Interviewer: The target is a DUF374 domain-containing protein from Gammaproteobacteria: MSGFQLARAALTLAPAAHRSDPRRARRQQVNKTLHMTQHDARPEGSTKPGKARKPRGPQKPPTFKQRLTMTAATWASILFVWVLRLTCRIRVVHGREHVETMLANDVPVVPCGWHQRIIISALFLRSLIPRGLRLGFLISPSREGEFISRVALAHEALTIRGSSSRTGREAMVALVRAVRSERISPTMYGDGPRGPAGVFKPGAAILARRTGAPLFLVGCAASRYWQLGSWDKGRIPKPFARITIAVGEPWPIGELEDAQHADRISEEIGHRLDELDRVAEAAQKRKSSTQR

The starting design is a 91-residue minibinder: MKKTKKELLEEFEREFKEIEKELMSSPKFKKLSPTAKRRFLRISRKMFEMFKAMAEEAPLNLEKFEPFLKAMLVVFRIVMLSFIEAVEEEE

Predicted starting complex, target first:
């Protein structure tokens, strides 16, 4: 994609977002769904019986100044991601045949990774969109989610939004619909959005079972990056970094006997992601000729 | 006092060149090989031409236009600093 095509996409999204924004109503609905997906372990009995509490109202619409500020930060982020796409060198060091098989099958998959490496893996997955991948991101119901949605859309990725629920059922319904009805391949970063880091939650396995879409595990590393101080120690690749990718064999999920089975599969997903990340990291650290 | 789009573009061009000059005066840049310095300038020129074209084609009102140009300047600085760092590691 040329810089002109990217600029046109970014500018088109910016004007549409501020006028008749149906996402304001849908965002409130999506917020409930996405938030509850990550909050399944809520303690019981936290409320007093028989006392009605007025629910918090919807978020106030952003003021004019806030919309202007969001637009500027959004544009900077869109341009920065575009720079990463142009300057970072992506190399698949393991599982190139699995990438080709996935694209040739031309069916939805469930890309999986650790939250720490979202941006690195997303650059790779984004590079597959021209080859037919309909890449989707599950977007949290927040001001940050709206921001991320605009950046994703500007880079031709899709967003998945639905109502929140305490058990996450509404988010799963939205994900299943996206896969079955829209042929979207939704990314699942299983330890996010709130961690704990390195614990892969069962949502990806359940989604794969319900839709028949195989898991597509993506390990990745960048030669140079900024590391955030957040819970996941998130990695933002620097411009001109080398990116190495290791992809697992497509992994269809059959019957899930019970919740414990989904948990065991999710632990295995985590182990395989760790190994794929190690393979990608090793390719970064490969010694030049040490034979003298 | 409100500036015109033309005035904002002229200011952007000056600020872009000032950032370029600032980075070229840095110790890290001065230590680069002549080849790396030429690559820096080539990348800078390509980014300038592309950002200017994007700004000239932008269907933005004045309120959105100025923040858009400022975002370009931020991205330019980050890219060129990252280039210097990447080349320094290679050399």
């Amino acid at each position: 994609m040329s810089g002109f095509q990217l600029a046109r996409a970014a500018l088109t999204l910016a004007p549409a977002a501020h006028r008749s924004d149906p996402r304001r109503a849908r965002r409130q609905q999506v917020n409930k769904t996405l938030h509850m997906t990550q909050h399944d372990a809520r303690p019981e009995g936290s409320t007093k019986p028989g006392k009605a509490r007025k629910p918090r109202g919807p978020q106030k619409p952003p003021t004019f100044k806030q919309r202007l500020t969001m637009t500027a930060a959004t544009w900077a982020s869109i341009l920065f991601v575009w720079v990463l796409r142009l300057t970072c060198r992506i190399r698949v060091v393991h599982g190139r045949e699995h990438v080709e098989t996935m694209l040739a099958n031309d069916v939805p998959v469930v890309p999986c990774g650790w939250h720490q490496r979202i941006i690195i893996s997303a650059l790779f997955l984004r590079s597959l969109i021209p080859r037919g991948l309909r890449l989707g991101f599950l977007i949290s119901p927040s001001r940050e989610g709206e921001f991320i949605s605009r950046v994703a859309l500007a880079h031709e990725a899709l967003t998945i939004r639905g109502s929140s629920s305490r058990t996450g059922r509404e988010a799963m319904v939205a994900l299943v619909r996206a896969v079955r009805s829209e042929r979207i391949s939704p990314t699942m970063y299983g330890d996010g959005p709130r961690g704990p880091a390195g614990v892969f939650k069962p949502g990806a396995a359940i989604l794969a079972r319900r839709t028949g879409a195989p898991l597509f595990l993506v390990g990745c590393a960048a030669s140079r990056y900024w590391q955030l101080g957040s819970w996941d120690k998130g990695r933002i690749p620097k411009p001109f970094a080398r990116i190495t990718i290791a992809v697992g064999e497509p992994w269809p999920i059959g019957e899930l006997e019970d919740a414990q089975h989904a948990d065991r599969i999710s632990e295995e997903i985590g182990h395989r992601l760790d190994e794929l990340d190690r393979v990608a990291e090793a390719a970064q650290k490969r010694k030049s000729s040490t034979q003298r | 006092m409100k500036k015109t789009k033309k005035e904002l573009l002229e200011e952007f061009e000056r600020e872009f060149k000032e950032i370029e000059k600032e980075l070229m005066s840095s110790p890290k840049f001065k230590k680069l090989s002549p080849t790396a310095k030429r690559r820096f300038l080539r990348i800078s020129r390509k980014m300038f031409e592309m950002f200017k074209a994007m700004a000239e084609e932008a269907p933005l009102n004045l309120e959105k236009f100025e923040p858009f140009l400022k975002a370009m300047l931020v991205v330019f600085r980050i890219v060129m600093l990252s280039f210097i760092e990447a080349v320094e590691e290679e050399e």

Where does it sit?

Designer: Mainly, its helix 4 lies along a hydrophobic surface that includes the target's Leu68, Ala72, Trp75, Ala76, Leu79 and Phe240. The binder's Glu85 and Glu89 form salt bridges with target Arg224, and Glu85 also pairs with target Lys238. All structures and binding changes here are computed, not measured.

Interviewer: The first candidate is Lys70Ile, in helix 4. Tighter, looser or the same binding?

Designer: Tighter, as predicted. Lys70 has no stable contact, whereas isoleucine rests against target Gly3, Phe4 and Ala7. The binder shifts, and its Val74 reaches target Leu11. A branched hydrocarbon probably suits this nonpolar patch better than a charge does. This becomes the current lead.

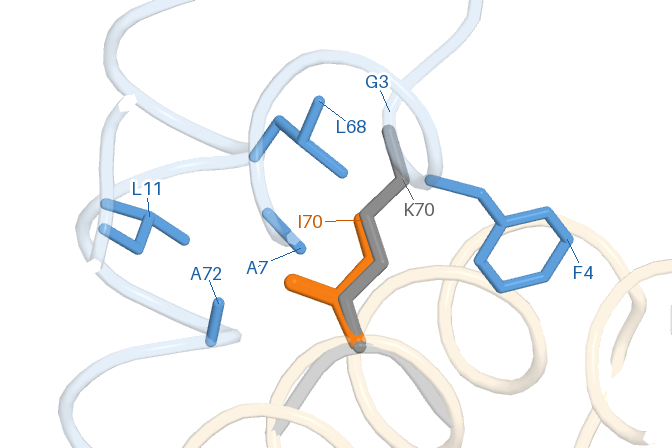
Lys70Ile, with the old binder laid onto the new pose, shows the old side chain in gray, the new in orange, and target residues including Gly3, Phe4 and Ala7 in blue. Here and below, any dashes link polar atoms that lie close in one sampled model; only those that persist from model to model count as bonds in the text.

Interviewer: Is Leu8Tyr with Glu11Arg and Glu66Asp an improvement on the current lead?

Designer: No, it is predicted to be roughly equal, so the lead stays. In helix 1, positions 8 and 11 lose target Phe4, while position 66 in helix 4 stops grazing target Gly3. The binder moves, and its Ile70 and Val74 lose contacts too. Why this costs so little is unclear.

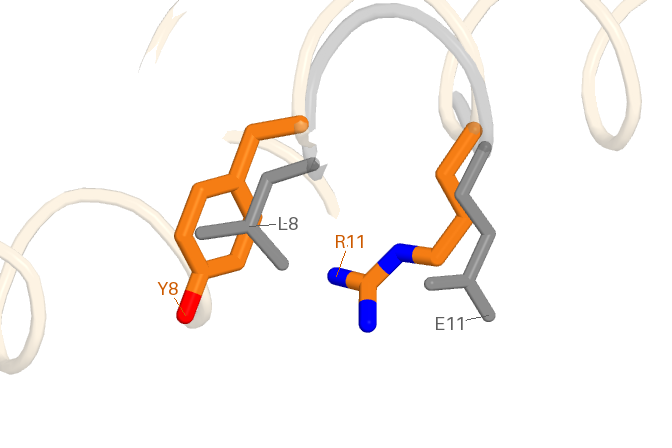
Glu11Arg and Leu8Tyr, with the old binder laid onto the new pose.

Interviewer: Does Glu66Leu make a better or a worse binder?

Designer: A better one, by prediction, and it is carried forward. Where glutamate only brushes target Gly3, leucine nestles against the target's Gly3, Phe4 and Leu68. It lies a helical turn from the binder's Ile70 and plausibly extends the same hydrophobic face.

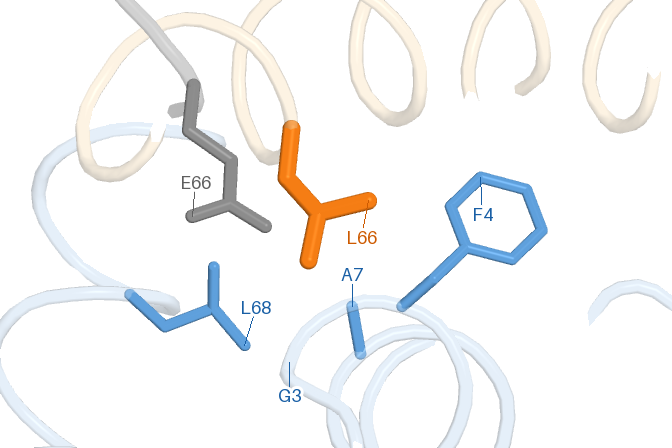
Glu66Leu beside target Gly3, Phe4, Ala7 and Leu68.

Interviewer: What does Glu11Leu mean for target engagement?

Designer: Probably no change in modelled engagement, and the lead stands. Glutamate lies against target Phe4, but leucine finds no lasting partner. The pose shifts, separating binder Glu15 from target Phe4 and Arg8, and binder Leu66 from target Gly3. Hydrophobicity near an aromatic ring does not guarantee packing.

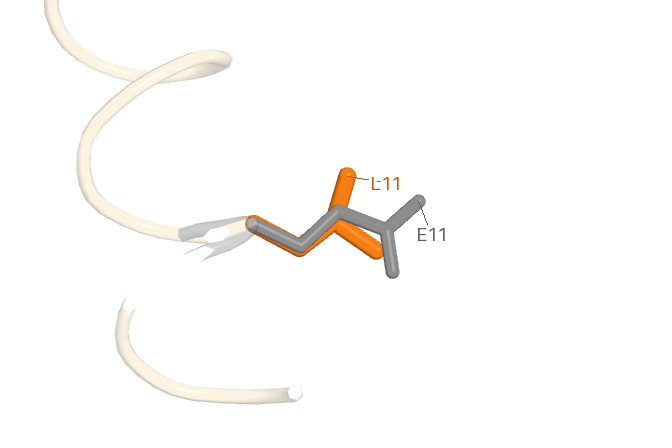
Glu11Leu, with the old binder superposed on the new pose.

Interviewer: Would Glu89Tyr, near the end of helix 4, help or hurt?

Designer: It is predicted to hurt, so Glu89 stays. Glutamate leans on target Arg224 and forms a salt bridge with it, while tyrosine hardly reaches it. Elsewhere, binder Ile70 gains target Ala72 and binder Leu66 loses target Gly3. The missing charge pair is the likeliest cause.

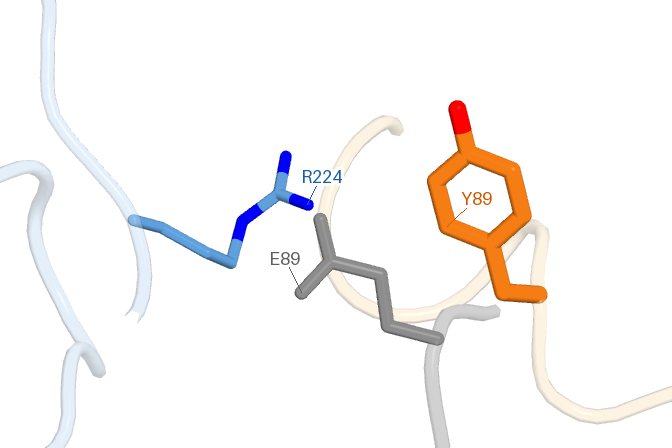
Glu89Tyr beside target Arg224.

Interviewer: Does Leu66Lys make the binder less effective?

Designer: Yes, it is expected to bind less effectively, so Leu66 is kept. Lysine holds none of leucine's contacts with target Gly3, Phe4 and Leu68. The pose changes, and the binder's Glu11 and Glu15 also disengage. Both lysine and glutamate trail leucine here, suggesting a preference for nonpolar packing over either charge.

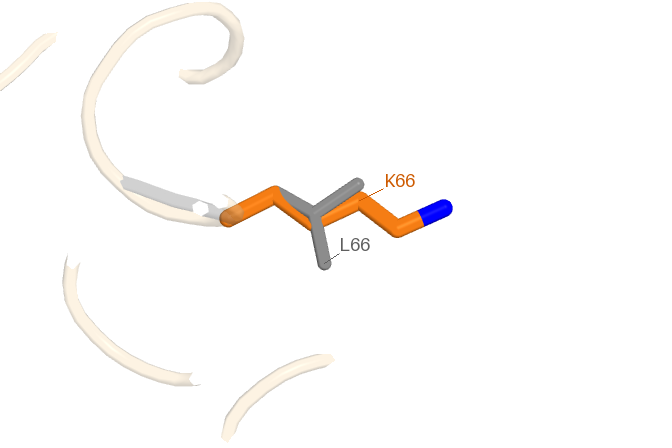
Leu66Lys, with the old binder laid onto the new pose.

Interviewer: What is the verdict on Leu8Phe, Ile43Tyr and Arg77Ile together?

Designer: Far looser predicted binding, and the candidate is dropped. In the current lead, Leu8 meets target Phe4, Ile43 in helix 3 meets target Phe240, and Arg77 in helix 4 has no consistent partner. The variant cannot be placed reliably, so its contacts are unknown and no single substitution can be blamed.

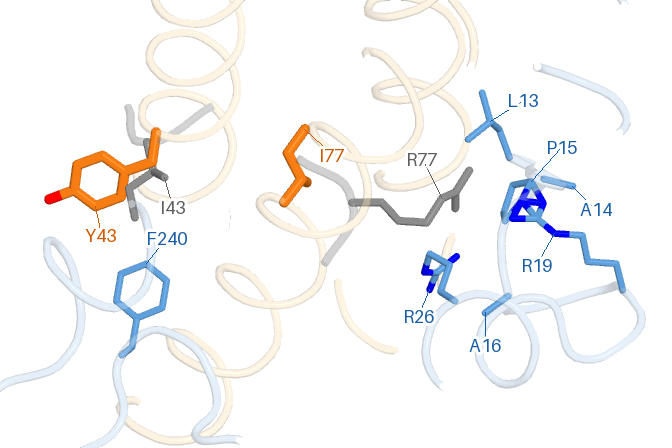
Arg77Ile and Ile43Tyr, with the variant laid onto the earlier pose, amid target residues including Leu13, Arg19 and Phe240.

Interviewer: Does Pro67Ala, in helix 4, improve on the current lead?

Designer: Yes, it is a predicted improvement and becomes the lead. Proline contacts target Leu68, Thr71 and Ala72. Alanine keeps Thr71 and Ala72, and the binder's Ile70 now reaches that same Ala72. Alanine is smaller and restores a backbone hydrogen-bond donor, so the helix may form or settle more readily.

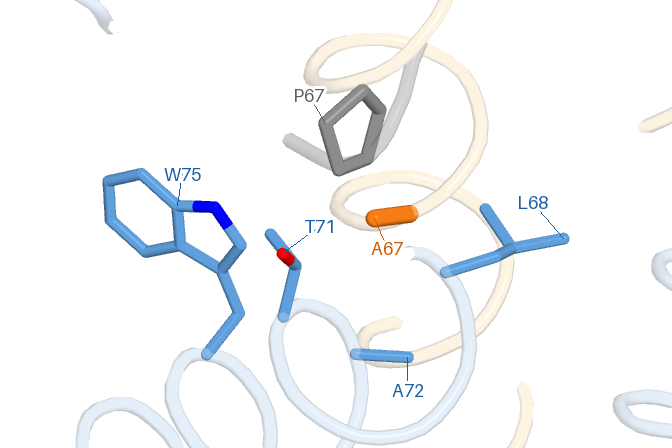
Pro67Ala beside target Leu68, Thr71, Ala72 and Trp75.

Interviewer: Is the binder better or worse with Lys2Met?

Designer: Neither; predicted binding stays comparable, and Lys2 remains. This position is in a loop at the start of the binder, where neither side chain engages the target, so its chemistry probably matters little.

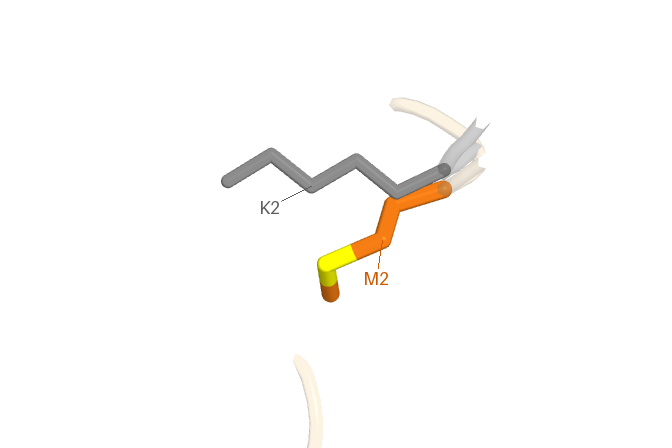
Lys2Met, with the old binder superposed on the new pose.

Interviewer: How do Phe12Trp, Met54Lys and Leu81Glu together affect engagement?

Designer: Stronger engagement is expected, and all three enter the current lead. In helix 1, tryptophan reaches target Phe4, which phenylalanine does not hold. In helix 3, lysine gives up methionine's faint touch on target Leu79. Position 81 in helix 4 has no persistent contact either way. The larger aromatic ring is a plausible explanation, but no candidate isolates it.

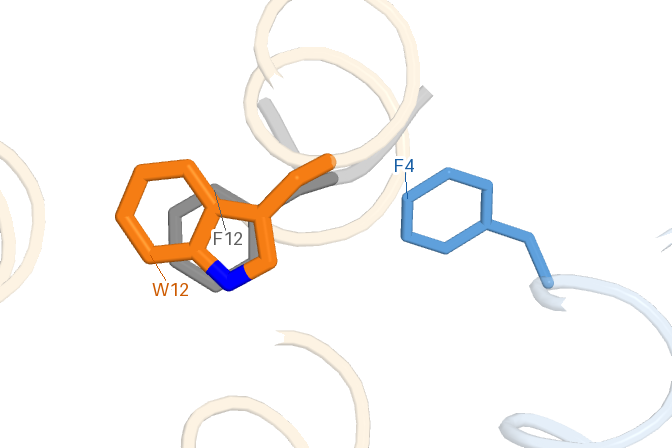
Phe12Trp beside target Phe4.

Interviewer: Would Met50Leu, in helix 3, help or hurt the interaction?

Designer: Neither, really, in the prediction, so the lead is unchanged. Methionine just skims target Leu86 and leucine loses that touch, while binder Leu66 picks up target Phe4. Position 50 appears peripheral.

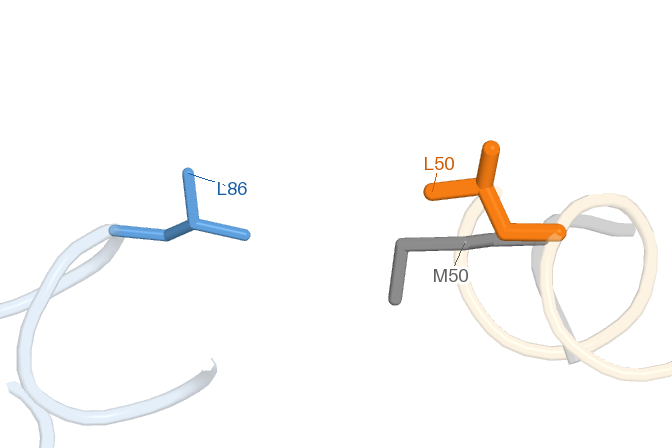
Met50Leu near target Leu86.

Interviewer: Does Glu85Asn, in helix 4, render the binder less effective?

Designer: Yes, computed binding is weaker, and Glu85 stays. Glutamate bridges to target Arg224 and Lys238, whereas the shorter, neutral asparagine merely grazes Arg224. Binder Glu89 also loses its packing against that arginine. New contacts appear elsewhere with target Ser2, Phe4 and Trp82, but apparently cannot replace the charge pairing.

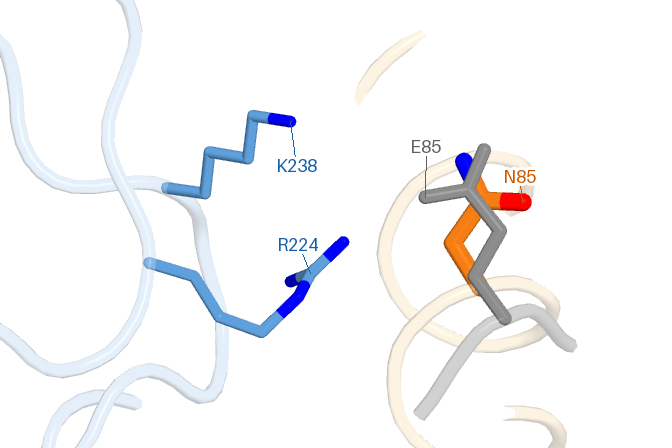
Glu85Asn beside target Arg224 and Lys238.

Interviewer: Tighter, looser or the same with Glu18Lys, in helix 1?

Designer: The same, as modelled, and it is not adopted. Glutamate has no regular partner, while lysine puts a positive charge near target Arg8. Binder Met50 also gains target Trp82. The like charges bring no evident penalty, perhaps because the flexible side chains can adjust.

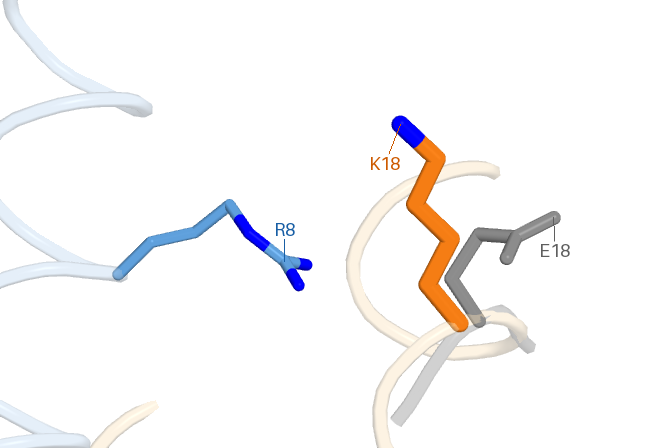
Glu18Lys near target Arg8.

Interviewer: Is Glu89Asp an improvement on the current lead?

Designer: No, the prediction is roughly equal, so Glu89 remains. Aspartate loses the packing against target Arg224 but retains the salt bridge, and binder Met50 gains target Trp82. Set beside Glu89Tyr, this suggests that negative charge matters more here than side-chain length.

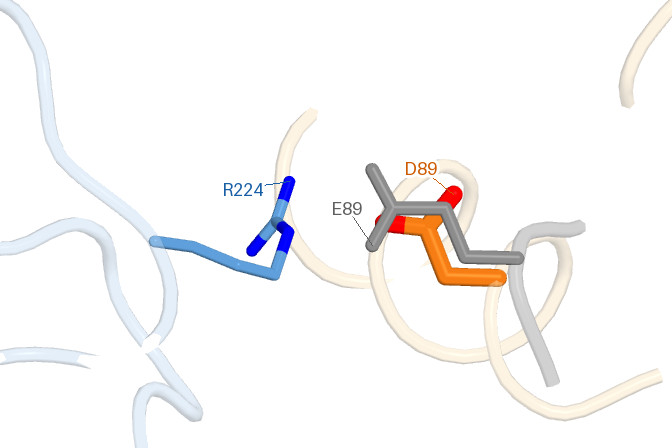
Glu89Asp beside target Arg224.

Interviewer: Does Glu63Phe, early in helix 4, give a better or a worse binder?

Designer: Neither; it is predicted to be comparable, and the lead holds. Glutamate touches target Phe64 and pairs with target Arg67. Phenylalanine exchanges that salt bridge for packing across the target's Phe64, Arg67, Leu68 and Thr71, and other binder residues gain target Arg8 and Trp82. The gains and the loss may cancel.

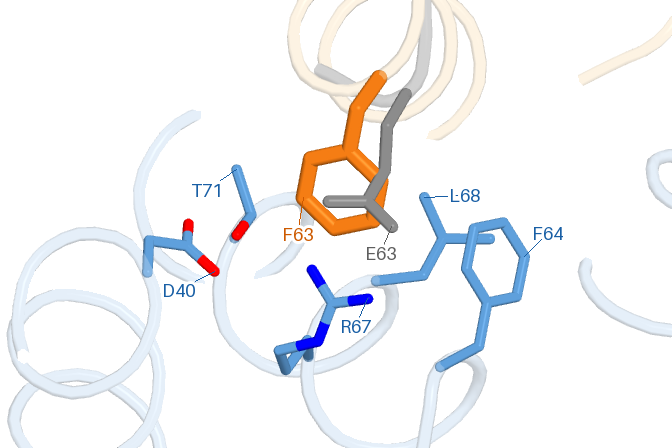
Glu63Phe among target residues including Phe64, Arg67, Leu68 and Thr71.

Interviewer: What follows for engagement from Ala71Asp, in helix 4?

Designer: Much weaker engagement is predicted, so Ala71 stays. Alanine fits against target Ala72, Trp75 and Ala76, and aspartate keeps only Ala76. The binder shifts, its Glu63 losing target Phe64 and Arg67 and its Leu66 losing target Leu68, although contacts form elsewhere with target Trp75, Leu79 and Trp82. This snug, nonpolar spot probably tolerates a larger, charged group poorly.

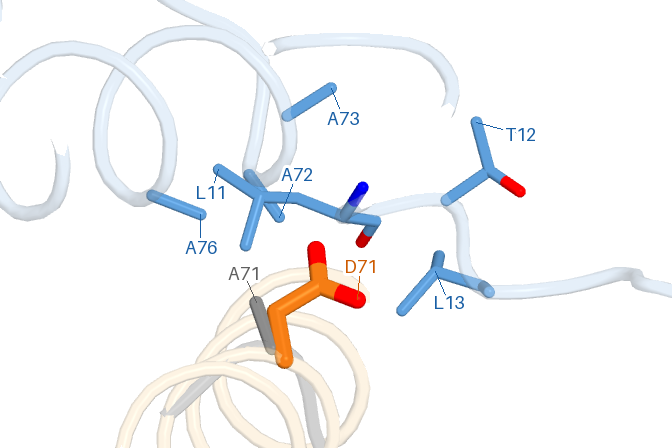
Ala71Asp, with the old binder laid onto the new pose, near target residues including Leu11, Ala72 and Ala76.

Interviewer: Which design is best overall?

Designer: The one carrying Lys70Ile, Glu66Leu, Pro67Ala, Phe12Trp, Met54Lys and Leu81Glu. It is predicted to bind far better than the start, with a confidently modelled interface. Its sequence is: MKKTKKELLEEWEREFKEIEKELMSSPKFKKLSPTAKRRFLRISRKMFEMFKAKAEEAPLNLEKFLAFLIAMLVVFRIVMESFIEAVEEEE

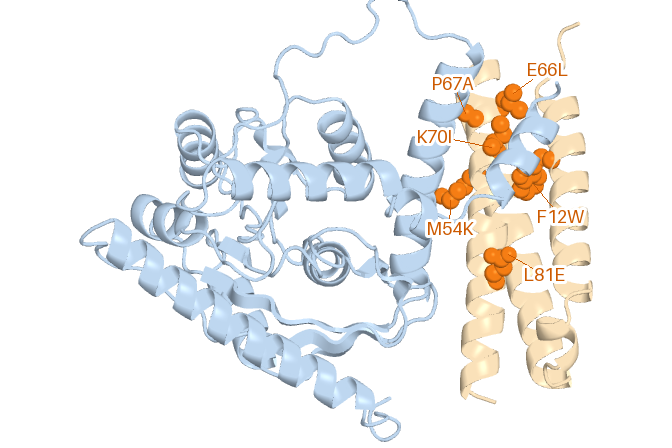
The whole final complex, with the target pale blue, the binder pale orange and side chains that differ from the start as orange spheres.

Interviewer: What does this target want from a binder?

Designer: The predictions favor a long hydrophobic face on helix 4. That means aliphatic side chains at binder positions 66 and 70, facing target Gly3, Ala7 and Leu68, and alanines at 67 and 71, close against the target helix around Ala72. The binder's Phe68, Val75, Ile78, Val79 and Phe83 continue that face toward target Phe240, though none is varied here. From helix 1, Trp12 meets target Phe4, but its benefit is seen only alongside Lys54 and Glu81.

They also favor acidic residues opposite target Arg224 and Lys238: glutamate at binder position 85, and glutamate or aspartate at 89. The substitutions tried singly at 2, 11, 18, 50 and 63 make little difference. The predictions argue against charge at 66, lysine at 70, proline at 67 and neutralizing 85 or 89, and most strongly against aspartate at 71 and the combination of Leu8Phe, Ile43Tyr and Arg77Ile.